# Exploring a minibinder against bacterial acylphosphatase

The surface of bacterial acylphosphatase covered by this binder includes a glycine-containing loop, the adjoining helix with its arginine and aromatic rings, a second loop nearby, and a tail ending in phenylalanine.

Target sequence: MIEPKSFTHPARLHALVEGHVQGVGFRYFVLNRAQELNLTGWVRNTAEGDVEVVAEGEREVLDVLLEALHQGPRSSYVTRVRENWEPHLGEFRIFDVRSSF

Starting binder, a helical design of 80 residues: PSREEIREIIFKLIKGELSEEEVDKALDILMEAAKTPEDEDFLNDIAVFLVEDKSDDPHLKKTGEKLLERLKEAKKRRAQ

The two are predicted to dock like this:
Amino acid sequence: MIEPKSFTHPARLHALVEGHVQGVGFRYFVLNRAQELNLTGWVRNTAEGDVEVVAEGEREVLDVLLEALHQGPRSSYVTRVRENWEPHLGEFRIFDVRSSF
Amino acid sequence: PSREEIREIIFKLIKGELSEEEVDKALDILMEAAKTPEDEDFLNDIAVFLVEDKSDDPHLKKTGEKLLERLKEAKKRRAQ
């Protein structure tokens, strides 16, 4: 039996990553990091050239992800991360890359 | 293969859990499964991540280089 996880500070991060961030491995960088952190949600490329991330989990863990978004993979150059904090909804079961496979 | 099977293949590939022979088979599966330009674009993200961010691991870097070569060949055939 898998016991459900309980959160002390559940949160939802909605982030828009701006810069030279598409075509540089960013979506997989986020997927890999989110899986290491046991977060759920998704990442996608936007038509405007940004990377959009929605993630749910512990607030403190999401802060670690947010720091990773400011850094990005080696080939990227992040100019701005626009973060919005939202109530945790329990919407997701995995962390996914949207609009692919 | 299913979407879930594709996802598993990608995770094993990037975590370095596959032997050299298994890498070649996995890349063949991924290239056959890529139906759209967006699918190929995501495979390109994976390849770039392996070559640039995992460059300290020769096995993973080589895996990324192999994937880039396959993507280049596929693009070349589509341009004909």

All structures and outcomes here are computed predictions, and binding has not been measured. Each trial makes one or two swaps in the parent sequence, the best binder so far.

## 1. I6Q and D53Q

Binder Ile6 rests against target Phe101, while binder Asp53 touches target Pro73 and Arg74, hydrogen-bonding to the latter's backbone. Can glutamine replace both?

Prediction: The variant ranks far lower. It cannot be placed reliably on the target, and neither swap can be blamed alone.

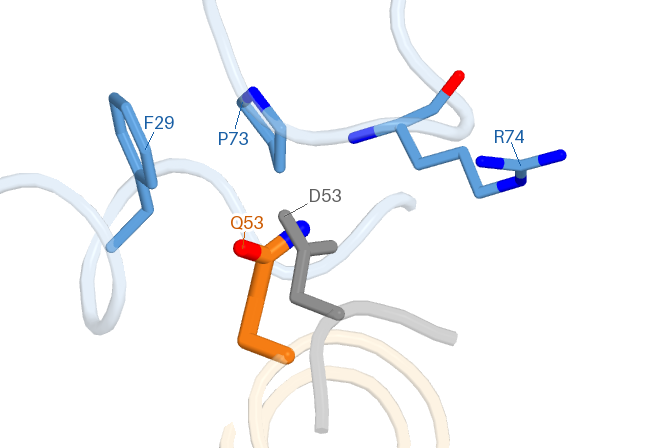
D53Q beside target Phe29, Pro73 and Arg74, with the old side chain gray, the new one orange and target residues blue. These views use one predicted model apiece and draw its polar contacts as dashes; the text counts only contacts that most of the models share.

## 2. D53M

What if only binder Asp53 changes, offering methionine to target Pro73 and Arg74?

Prediction: Predicted binding is greatly reduced, again without a dependable arrangement. Methionine and glutamine are both longer and uncharged, suggesting that this loop prefers a short carboxylate.

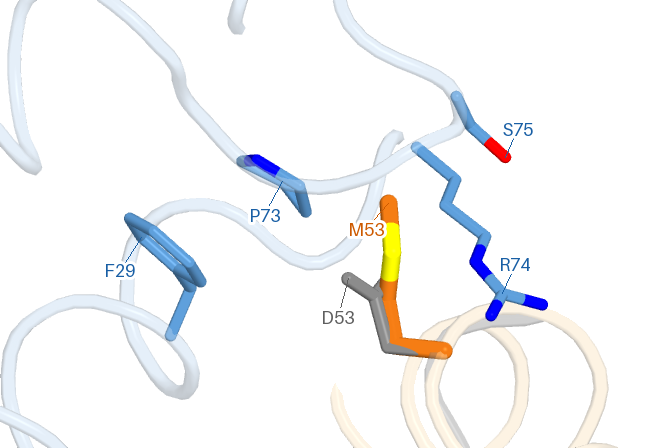
D53M overlaid on the parent's pose, near target Pro73, Arg74 and Ser75.

## 3. D41W

Binder Asp41 forms a salt bridge with target Arg27. How does tryptophan fare there?

Prediction: This design is predicted to bind far more weakly, and its position is uncertain. Lost charge or added bulk could be responsible.

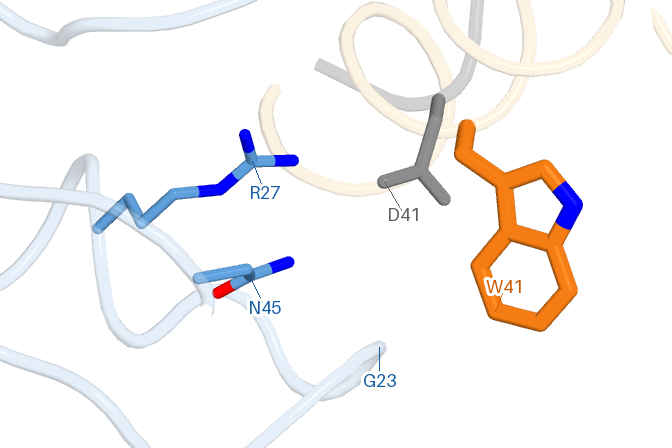
D41W near target Gly23, Arg27 and Asn45.

## 4. A33S and D41N

Binder Ala33 grazes target Phe101, and binder Asp41 pairs with target Arg27. Can the similarly sized serine and asparagine stand in?

Prediction: The pair ranks far lower, with no trustworthy placement. Asparagine keeps aspartate's shape without its charge, hinting that charge matters, although A33S may contribute.

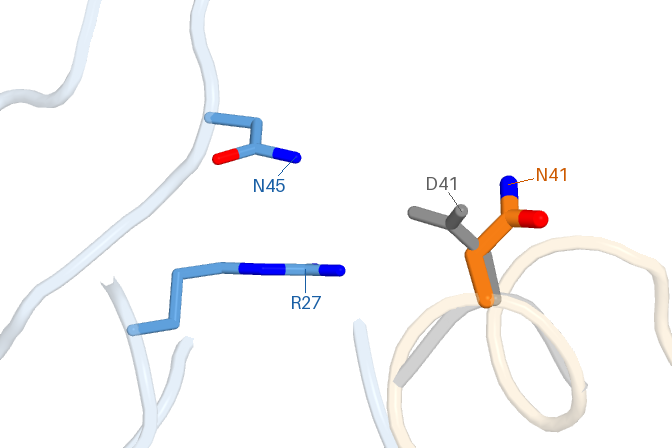
D41N overlaid on the parent's pose, beside target Arg27 and Asn45.

## 5. I46L

Ile46, in the binder's third helix, lies against target Tyr28. Does its isomer leucine make a difference?

Prediction: Predicted binding is improved, and I46L enters the parent sequence. Leucine still meets Tyr28, while binder Arg7 gains target Ile94 and contacts with the target's tail shift. Leucine's greater liking for helices may help seat this segment.

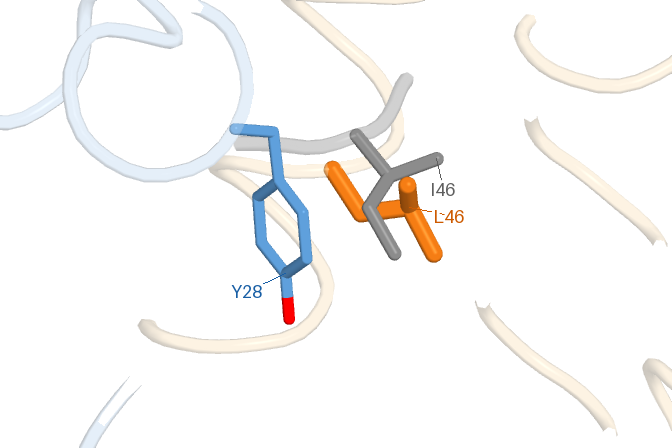
I46L beside target Tyr28.

## 6. R3W

Arg3, in the binder's first helix, makes a salt bridge with target Asp96 and both touches and hydrogen-bonds to target Phe101. What happens with tryptophan?

Prediction: The design ranks higher, so R3W is kept. The ring lies against target Val97, Ser99 and Phe101, and this packing plausibly outweighs the lost polar bonds.

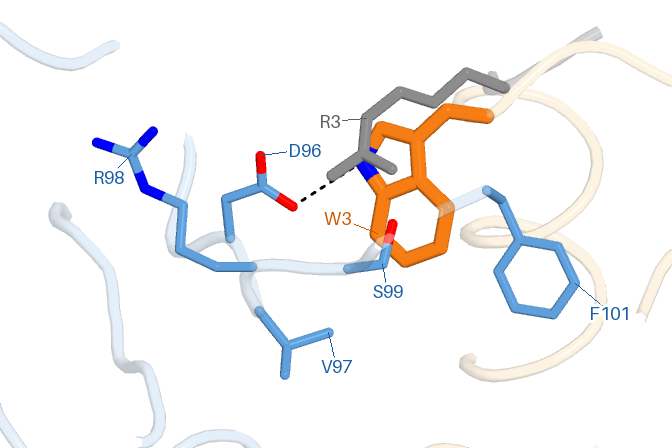
R3W with target Asp96, Val97, Ser99 and Phe101.

## 7. R7V

One helical turn along, binder Arg7 touches target Ile94 and forms a salt bridge with target Asp96. Will valine serve?

Prediction: The swap is predicted to be strongly deleterious. Valine only brushes Asp96, probably lacking the reach and charge that suit this site.

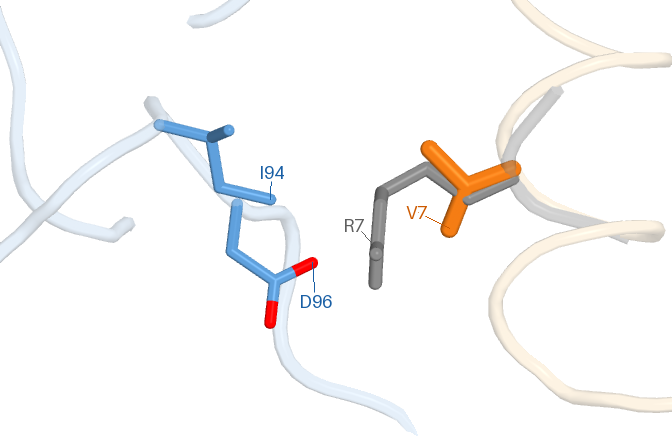
R7V near target Ile94 and Asp96.

## 8. D41S and S55T

Binder Asp41 now only skims target Arg27 and Asn45, while Ser55, in a binder loop, hydrogen-bonds to target Arg74. What follows from serine and threonine, respectively?

Prediction: Predicted binding is sharply reduced. Ser41 hardly reaches Arg27, and Thr55 loses the hydrogen bond. Either the missing charge or the missing bond could matter.

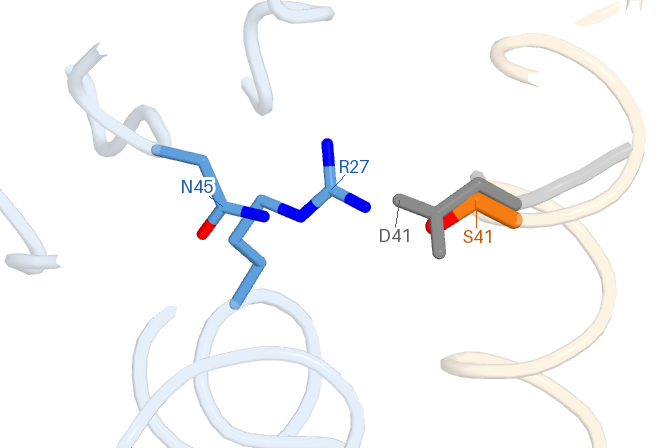
D41S beside target Arg27 and Asn45.

## 9. F42V

Binder Phe42 spans target Arg27, Tyr28, Val97, Ser99 and Phe101. How does the much smaller valine compare?

Prediction: The variant is predicted to bind more tightly and becomes the parent sequence. Valine touches Tyr28 and Phe101, while new backbone-involving hydrogen bonds link binder Asp41 to target Arg27 and binder Asp45 to target Phe26. Less bulk may let the helix settle better.

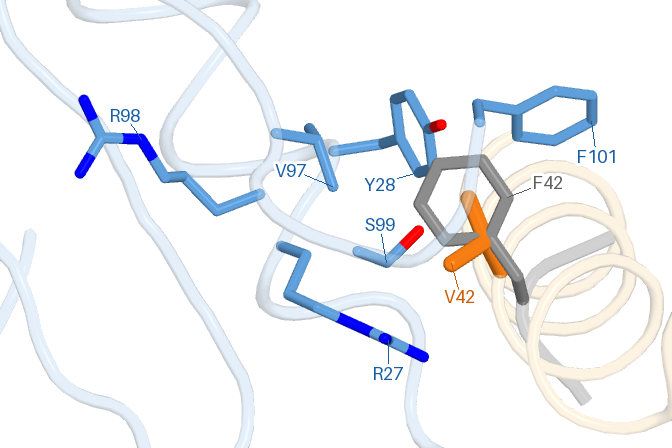
F42V among target Arg27, Tyr28, Val97 and Phe101.

## 10. D45Y and E52D

Binder Asp45 hydrogen-bonds to the target backbone from Val24 to Arg27 and pairs with Arg27's charge. Binder Glu52 hydrogen-bonds to target Ser75. What do tyrosine and aspartate do in their places?

Prediction: Together they rank far lower, leaving no credible complex. Tyrosine probably cannot mimic a carboxylate nestled against backbone amides, though its effect is not separated from E52D.

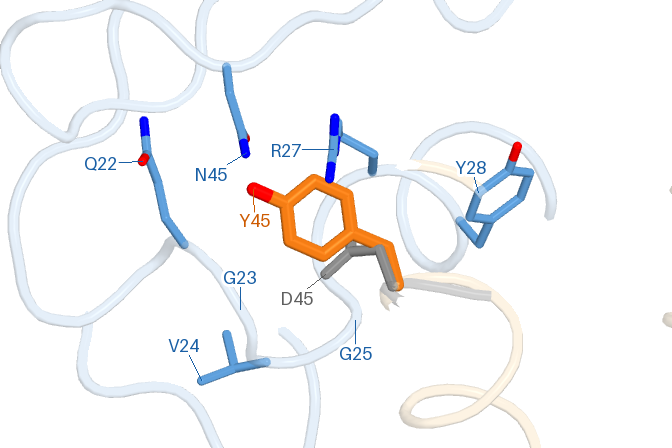
D45Y overlaid on the parent's pose, near target Val24, Gly25, Arg27 and Tyr28.

## 11. R7I

In the current parent sequence, binder Arg7 leans on target Ile94. Would isoleucine suit that nonpolar neighbour?

Prediction: Much weaker binding is predicted. Ile7 meets target Asp96 instead, and binder Asp45 loses its bond to target Phe26. A hydrocarbon is probably a poor partner for Asp96's charge.

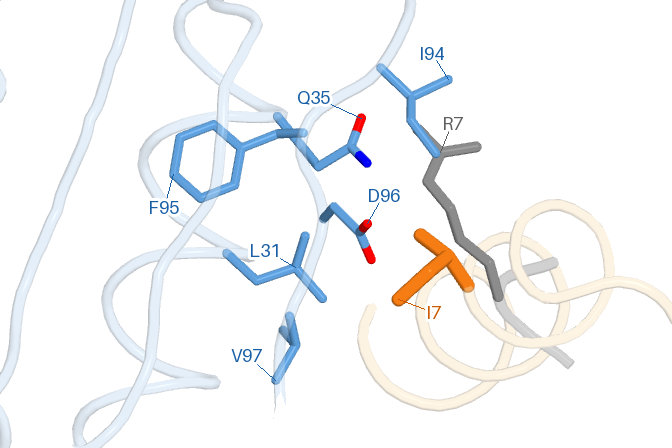
R7I with target Ile94, Phe95, Asp96 and Val97.

## 12. F49V

Binder Phe49 covers target Gly25, Tyr28, Phe29 and Asn32. What does valine do here?

Prediction: The design ranks far lower. Valine retains the other partners but misses Asn32, and binder Asp45 and Asp56 lose polar links to target Phe26 and Arg74, respectively. This patch seems to need the ring's breadth.

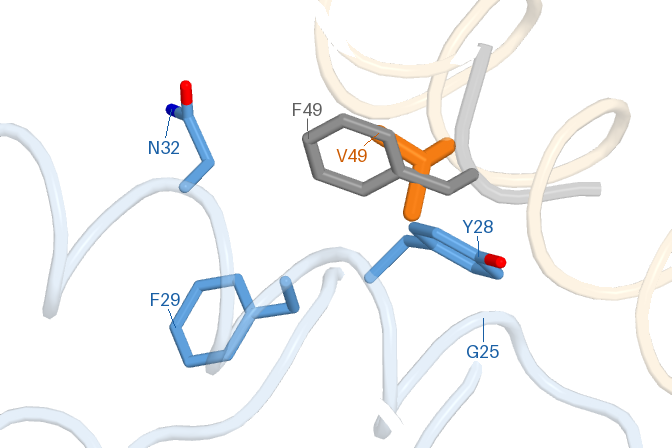
F49V against target Gly25, Tyr28, Phe29 and Asn32.

## 13. W3M and F11N

Binder Trp3 contacts target Ser100 and Phe101, and binder Phe11 rests on target Gln35. How do methionine and asparagine compare?

Prediction: The combination is predicted to be beneficial, and both swaps carry forward. Met3 touches Phe101, Asn11 hydrogen-bonds to Gln35, and binder Ile14 regains target Tyr28. Pairing two amides may help, but neither swap earns the credit alone.

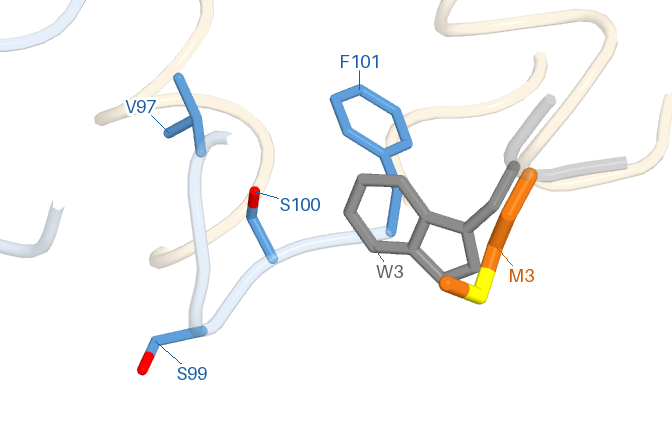
W3M near target Val97, Ser99, Ser100 and Phe101.

## 14. V42F

Binder Val42 now sits against target Tyr28, Val97 and Ser100. With the first helix altered, what does restoring phenylalanine do?

Prediction: Predicted binding is greatly reduced. The ring touches target Tyr28, Val97 and Phe101, but binder Asp45 loses its bond to target Phe26. This mirrors trial 9 and suggests that bulk here disturbs neighbouring hydrogen bonds.

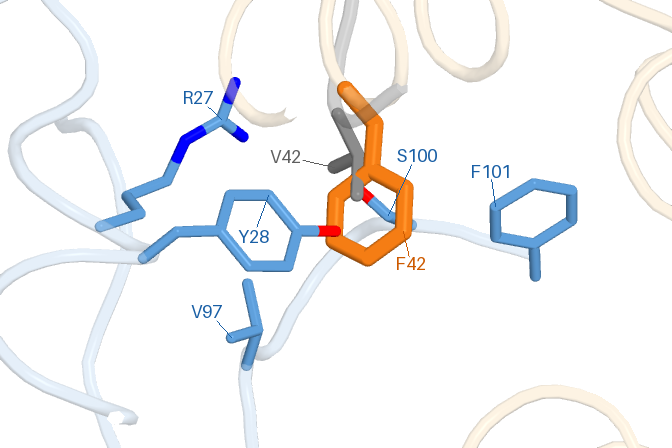
V42F among target Tyr28, Val97, Ser100 and Phe101.

## 15. E38D

Binder Glu38 makes only glancing contact with target Ser99 and Ser100. Does shortening it to aspartate matter?

Prediction: Predicted binding is essentially unchanged, and the parent sequence stays. Aspartate touches the same serines just as lightly, so this position probably contributes little.

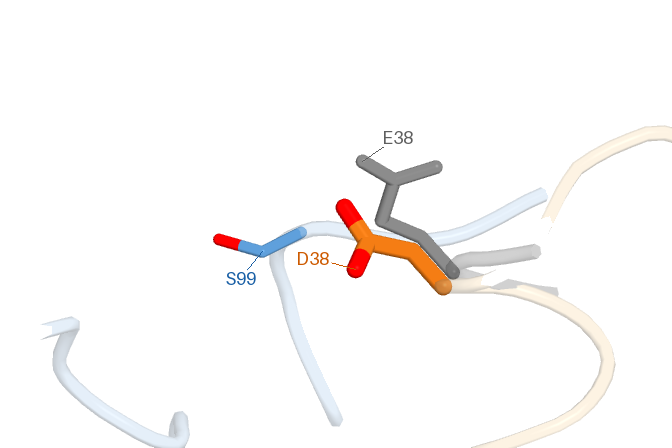
E38D beside target Ser99.

## 16. E52K

Binder Glu52 hydrogen-bonds to target Ser75 and, through its own backbone, to target Arg74. What does reversing its charge do?

Prediction: The swap is predicted to be about neutral and is not kept. Lysine loses Ser75 but preserves the backbone bond, which may explain the tolerance.

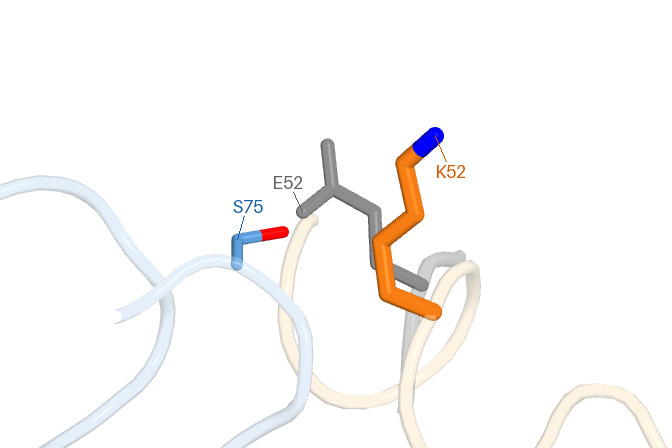
E52K beside target Ser75.

## 17. R7I

Binder Arg7 again forms a salt bridge with target Asp96 while touching target Ile94. How does isoleucine fare alongside binder Met3 and Asn11?

Prediction: The variant ranks lower. Isoleucine scarcely reaches either target residue, consistent with a preference for arginine's length and charge.

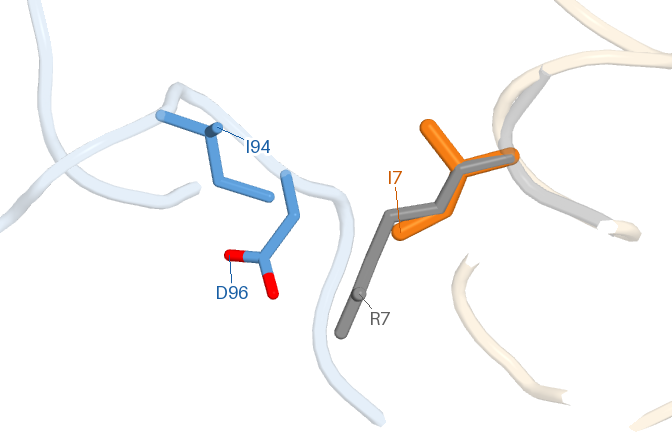
R7I near target Ile94 and Asp96.

## The resulting design and what the target wants

The best design comes from trial 13 and ranks far higher than the start. It carries R3M, F11N, F42V and I46L.

Final sequence: PSMEEIREIINKLIKGELSEEEVDKALDILMEAAKTPEDEDVLNDLAVFLVEDKSDDPHLKKTGEKLLERLKEAKKRRAQ

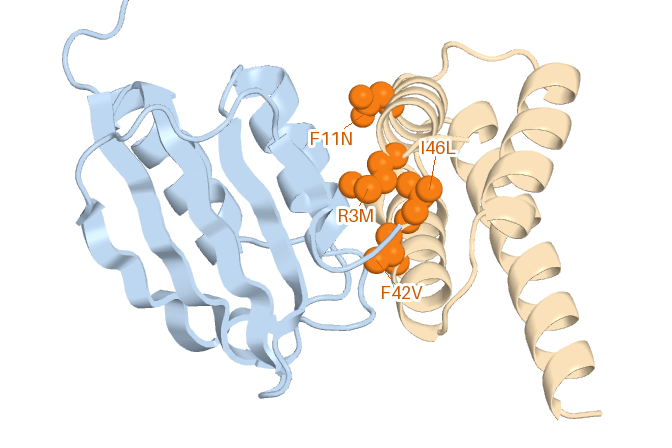
The final complex, with the target pale blue, the binder pale orange and side chains that differ from the start as orange spheres.

The predictions favor aspartates along the binder's third helix: Asp41 facing target Arg27, Asp45 against the target backbone from Gly25 to Arg27, and Asp53 at the backbone of target Arg74. The case for Asp45 rests on its contacts and a paired swap.

Around target Tyr28, they favor nonpolar binder residues of the proper size: small valine at 42, leucine at 46 and broad phenylalanine at 49. On the binder's first helix, Arg7 is preferred for reaching target Ile94 and Asp96. Binder Met3 against target Phe101 and binder Asn11 bonded to target Gln35 are favored as a pair.

Binder positions 38 and 52 tolerate the single swaps tried. The predictions argue against removing the key aspartates, replacing Arg7 with a short hydrocarbon, shrinking Phe49 or putting phenylalanine back at 42.